The starting design is a 63-residue minibinder that lays its first helix and second strand across a sheet of its target, a DUF1579 domain-containing protein from Mucilaginibacter.

Target sequence: MIIKKKPKPNPELKKLDKLVGIWNVSGEVCGQVSYSWMEGGFFLVQYVDLEGAKGLEFIGYDEEKGVLRSHYFDDDGKVLEYTYKINETDHIVSIDMPGIKGDFNGKYSNNGNTISGNWHWKQNGEELGYKAIFTKVHLS

Starting design: MTLTLDVVVDTQKELFRKFTEFLERVAEEARKRGKGIKPEVQELRLKVEDDQIHAHVEVTLKN

The predicted pose of the binder on its target:
């Protein structure tokens, strides 16, 4: 029996469902980020509006590498690539590109409505980082 | 300047590859134009029809 399969988003993308919505960011950086599914569910779109950083990010599943992988565009013409590892407790974002390597190590709390963590990265020999808390906004 | 991805593909693997190629093209064009260029998504449609993924994405590069 041959069953014609409809294309579906990879199940790993469902790990991103908990991100959907608007988050206030506080700590050493302040502002807001939001996530929404692109129609069809194959990419999550993140909008970033933080002090010193505005950008747009597309998060998808790279089946060849077996990872959630994204492209982030900032308002200074830079493009960064991240990978995501998300489970019940962890929100980890990693970057490994020429001249920049690091990660955000975050933990979920408050029934998934808070992410607390820190960025730490090395850029052209300089160590950089900041702590941030993301708090989900519930409209209505 | 507006860049457009308009594709029909059979699998998520092919979609991710086409989307990645498109985003890398957007990045290259933004770098060519220098600082202060902001990519903005103007249109974003993706549907599964007839066992294929139909994707249309428009990104505008603005000063």

Along the binder's helix, L15, F16, F19 and L23 cover a largely aromatic surface that includes target F42, F43, F58, H71 and F73. The binder's second strand runs alongside, from P39 against target F73 to V48 against target P7, and the loop preceding it lies near the target's acidic D74, D75 and D76. Each mutant is made from the current lead, initially this design, and compared with it. All structures, and all gains, losses and ties, are computed rather than measured.

The mutation Q12→I replaces a glutamine early in the binder's helix that rests on target F42 and hydrogen-bonds to target E63 and the backbone of N10 and Y61. The mutant is far inferior by the score. It cannot be placed reliably on the target, plausibly because isoleucine has no side-chain amide with which to secure this end of the helix.

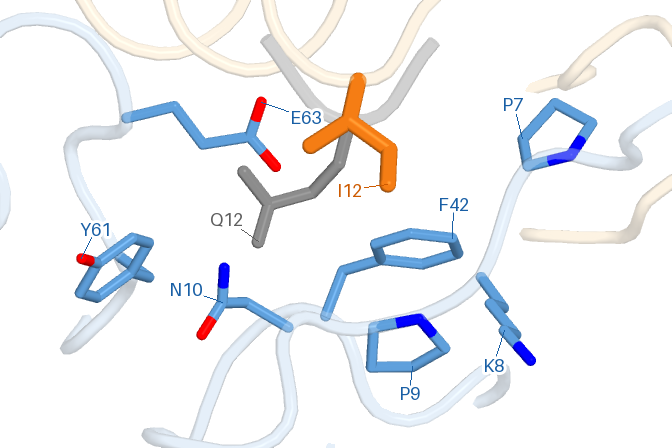
Q12→I, with the old side chain in gray, the new one in orange and target residues, including N10, F42, Y61 and E63, in blue. These views use one predicted model apiece and draw its polar contacts as dashes; only those that persist from model to model count as bonds in the text.

One helical turn along, F16→L alters a residue that lies against target F43, G60, Y61, D62 and R69. By the score, this mutant is far inferior to the current lead. No dependable binding pose emerges, which suggests that a branched aliphatic group cannot stand in for a flat ring over the small target G60.

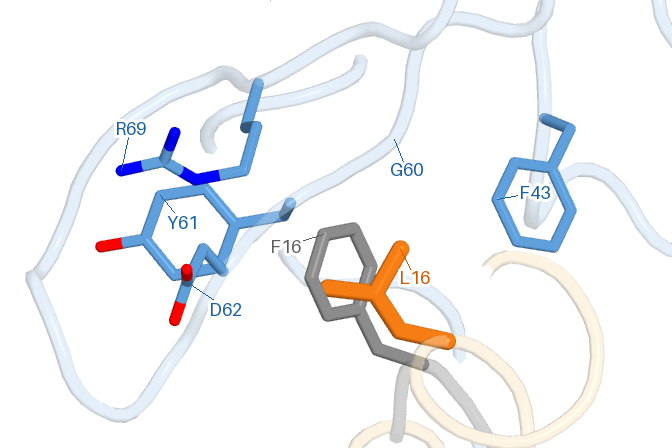
F16→L beside target F43, G60, Y61, D62 and R69.

In the binder's second strand, K47→Y exchanges a lysine that only grazes target E39. The score is essentially unchanged, and the lysine stays. Tyrosine makes the same marginal contact, so the position probably contributes little; elsewhere, binder V41 loses its packing against target L56.

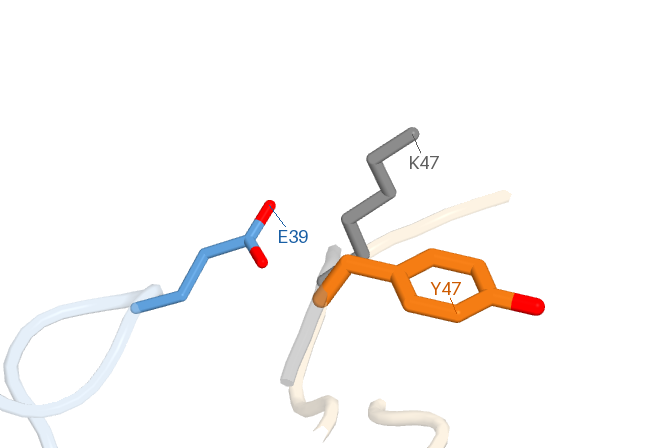
K47→Y near target E39.

F19→M puts a flexible side chain in place of a mid-helix ring that contacts target M38, F43 and F58. The mutant is superior by the score and becomes the current lead. Methionine keeps target M38 and F43, while binder G36 gains a backbone hydrogen bond with target D75 and binder K38 settles against that aspartate. Binder Q12 loses its bond to target Y61, and binder V26 its contact with target F73. A more pliable residue may let the binder reseat itself toward the acidic loop.

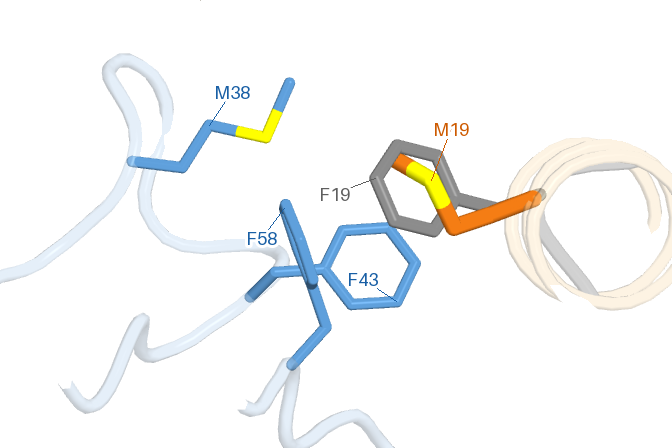
F19→M among target M38, F43 and F58.

With M19 in place, F16→M makes the same substitution at the ring that covers target F43, G60, Y61, D62 and R69. The result is far inferior by the score. Methionine reaches all the same residues, so the contacts alone do not explain the loss; the breadth and rigidity of the ring may be what matters.

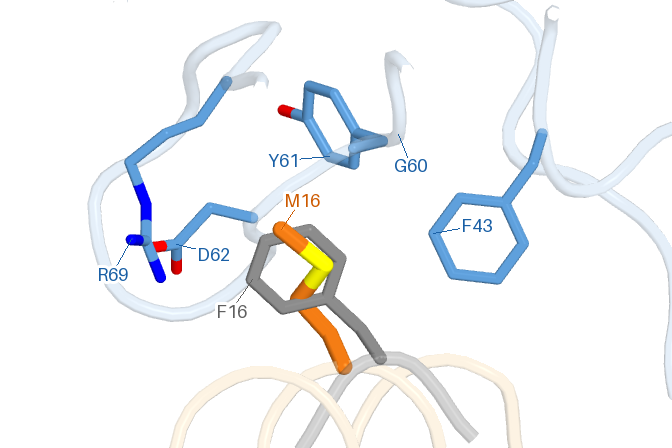
F16→M with target F43, G60, Y61, D62 and R69.

K38→H changes the lysine at the start of the binder's second strand, which leans on target D75. Mutant and current lead are comparable by the score, and the mutation is not kept. Histidine also leans on D75, suggesting that either side chain serves. Added contacts of binder P39 with target L56 and binder L44 with target F58 bring no evident benefit.

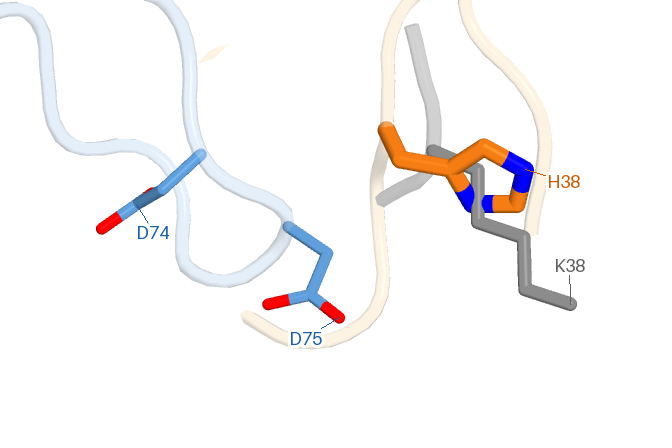
K38→H next to target D74 and D75.

Farther along that strand, L46→H replaces a leucine lodged among target M38, E39 and F42. This mutant is inferior by the score. Histidine contacts target M38 and F43 and forms a backbone hydrogen bond with E39. Binder K35 gains contact with target D76, but binder M19 loses target M38, so the rigid, polar ring may disturb the neighbouring packing.

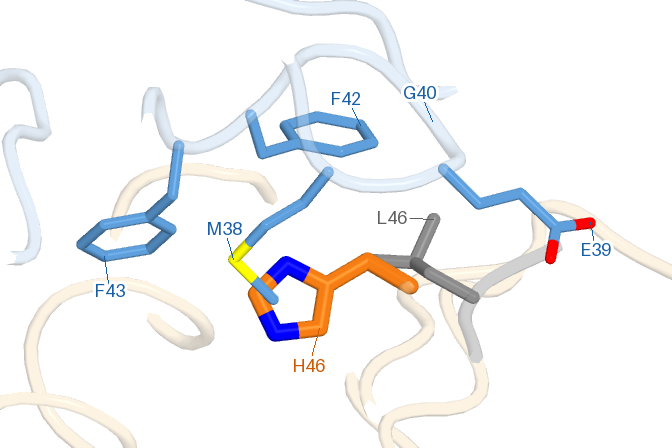
L46→H with target M38, E39, F42 and F43.

F16→L, now in the M19 background, again replaces the ring seated on target F43, G60, Y61, D62 and R69. It proves far inferior by the score. The binder's placement is once more uncertain, implying that methionine at position 19 does not relax the need for the ring.

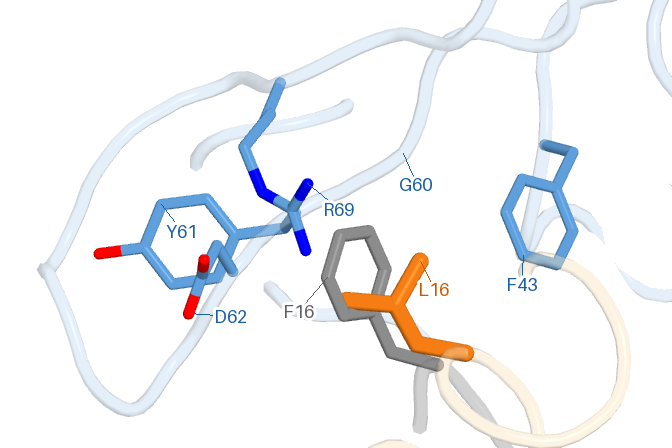
F16→L and the surrounding target F43, G60, Y61, D62 and R69.

In the binder's loop, I37→T alters an isoleucine that has only glancing contact with target D74 and D75. The mutant is superior by the score, and T37 joins M19 in the current lead. Threonine is no more engaged, but binder Q12, V26 and R31 gain packing against target E63, F73 and V79, respectively. A small polar residue may suit these acidic surroundings, although its own contacts do not account for the gain.

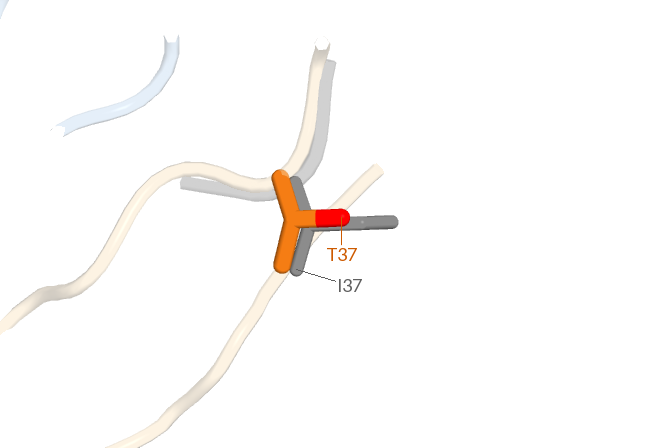
I37→T, with no target residue close enough to be drawn.

F16→S substitutes a short, polar side chain for the helix residue that spans target F43, G60, Y61, D62 and R69. By the score it is far inferior. Serine scarcely reaches target F43 and Y61, while binder Q12 lets go of target E63 and binder R31 of target V79. Removing the ring probably leaves a gap and loosens the helix's seating.

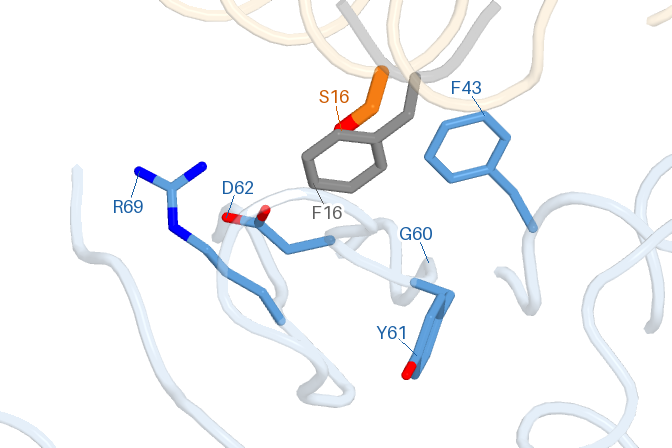
F16→S opposite target F43, G60, Y61, D62 and R69.

P39→V replaces a proline in the binder's second strand that touches target L56, F73 and D74. The mutant is superior by the score and is carried forward. Valine retains only F73, but the adjacent loop changes its hydrogen bonding: the backbone of binder G36 bonds to target D76 instead of D75, and that of binder T37 pairs with the backbone of target D76 and G77. Binder K35 gives up a salt bridge with target D76, and binder R31 its contact with target V79. Releasing proline's constraint with a compact, strand-favouring residue likely permits the new pairing.

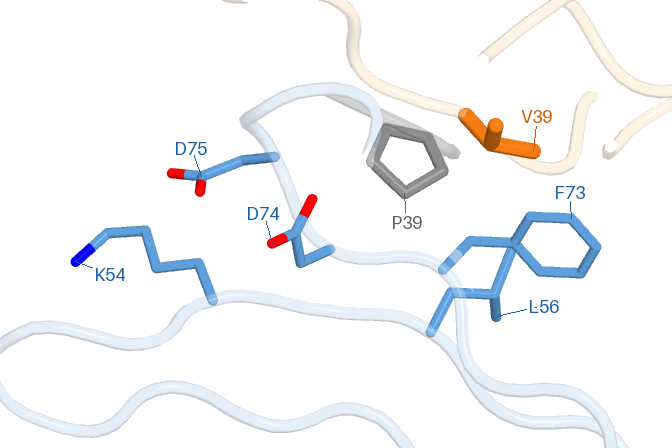
P39→V near target L56, F73, D74 and D75.

In the V39 background, F16→S again removes the ring from target F43, G60, Y61, D62 and R69. The score places the mutant far below the current lead. Serine now hydrogen-bonds to the backbone of target Y61, and binder K13 loses target E64. The polar bond evidently does not repay the loss of buried aromatic surface.

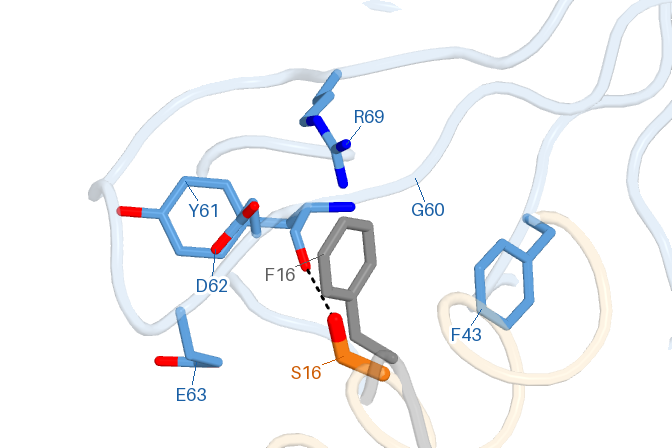
F16→S with target F43, G60, Y61, D62, E63 and R69.

V39→I adds a methylene group to the strand residue resting on target F73. This mutant is far inferior by the score, so valine remains. Isoleucine still meets F73, and binder Q12, V41 and V48 gain contacts with target N10, F58 and F42, respectively. However, binder G36 and T37 both lose their hydrogen bonds to target D76, and binder Q12 no longer lies against target E63. The extra bulk may displace the loop from the arrangement that valine allows.

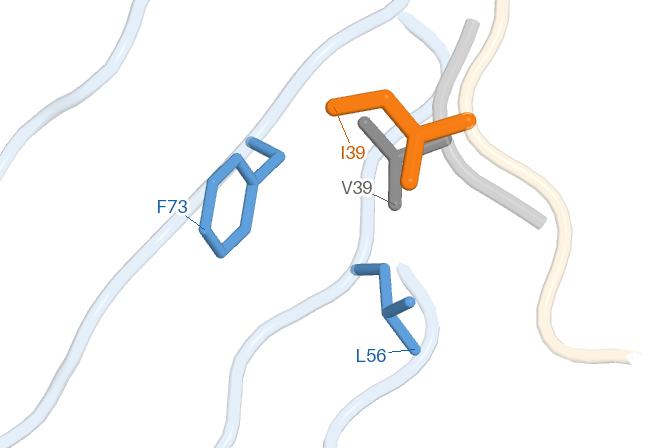
V39→I beside target L56 and F73.

In the binder's third strand, V59→L lengthens a residue with no consistent target contact. The mutant is superior by the score and takes over as the current lead. Leucine reaches target F58, and binder V48 gains contact with target F42. The longer side chain probably fills space above the target's hydrophobic sheet that valine leaves empty.

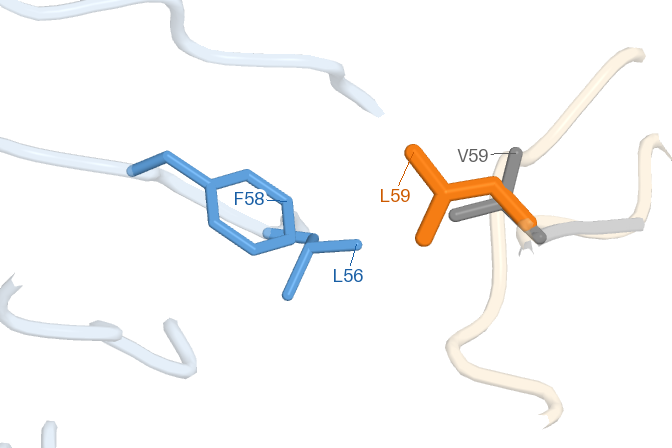
V59→L with target L56 and F58.

E40→L makes hydrophobic a second-strand position that only brushes target L56. The outcome is neutral by the score, and glutamate is retained. Leucine engages L56 just as lightly, presumably leaving little of its nonpolar surface buried against the target.

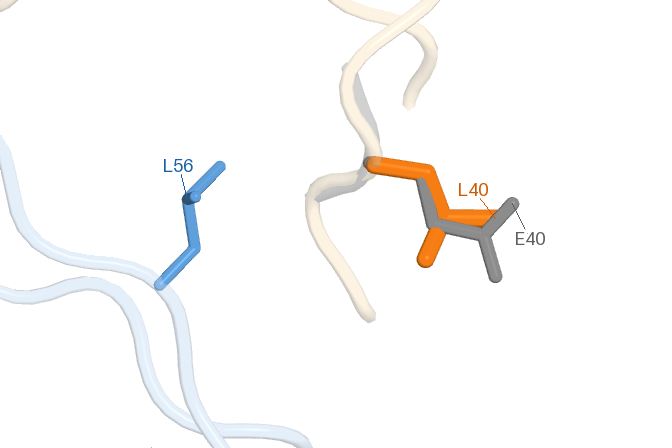
E40→L near target L56.

L46→S shortens the strand leucine that contacts target M38, E39 and F42. By the score the mutant is about level with the current lead, which stands. Serine loses that packing but hydrogen-bonds to the backbone of target E39 through both its own backbone and its hydroxyl. Binder V39, L44 and R45 also gain contacts with target L56, V45 and E39, respectively. These interactions may offset the loss, with a small polar group fitting where the bulkier histidine was unfavourable.

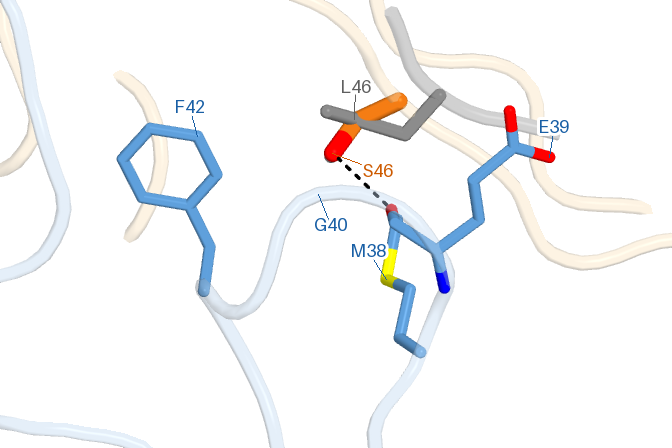
L46→S with target M38, E39, G40 and F42.

The best design of the series is F19→M/I37→T/P39→V/V59→L. It is far superior to the starting design by the score, and its interface is predicted with confidence.

Final design: MTLTLDVVVDTQKELFRKMTEFLERVAEEARKRGKGTKVEVQELRLKVEDDQIHAHVELTLKN

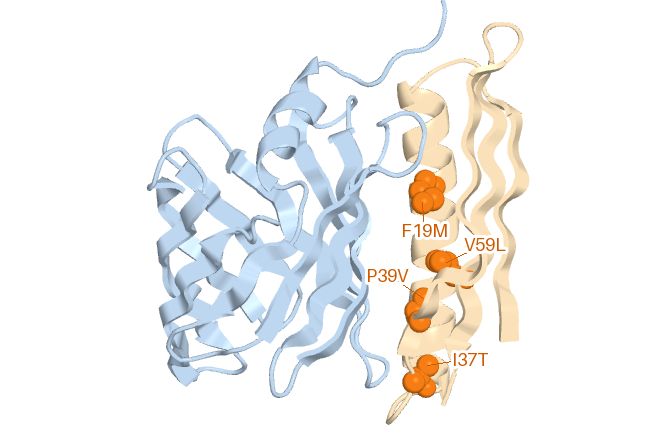
The final complex, with the target in pale blue, the binder in pale orange and the side chains that differ from the start as orange spheres.

Against this target, the predictions favour a binder anchored by phenylalanine at position 16, lying over target F43 and G60; leucine, methionine and serine there all carry large penalties. Glutamine is strongly preferred to isoleucine at binder position 12, beside target F42 and E63. Over the hydrophobic patch around target F43 and F58, the preferred binder residues are a flexible methionine at 19 and a leucine at 59 that is long enough to reach the surface.

Near the target's acidic loop, the predictions favour threonine at binder position 37 and valine at 39, a combination that supports backbone hydrogen bonds to target D76 and G77. Both the constraint of proline and the added bulk of isoleucine are best avoided at 39. Binder position 46 accepts leucine for packing or serine for hydrogen bonding, but histidine is disfavoured. The substitutions tried at binder positions 38, 40 and 47 make little difference to predicted binding.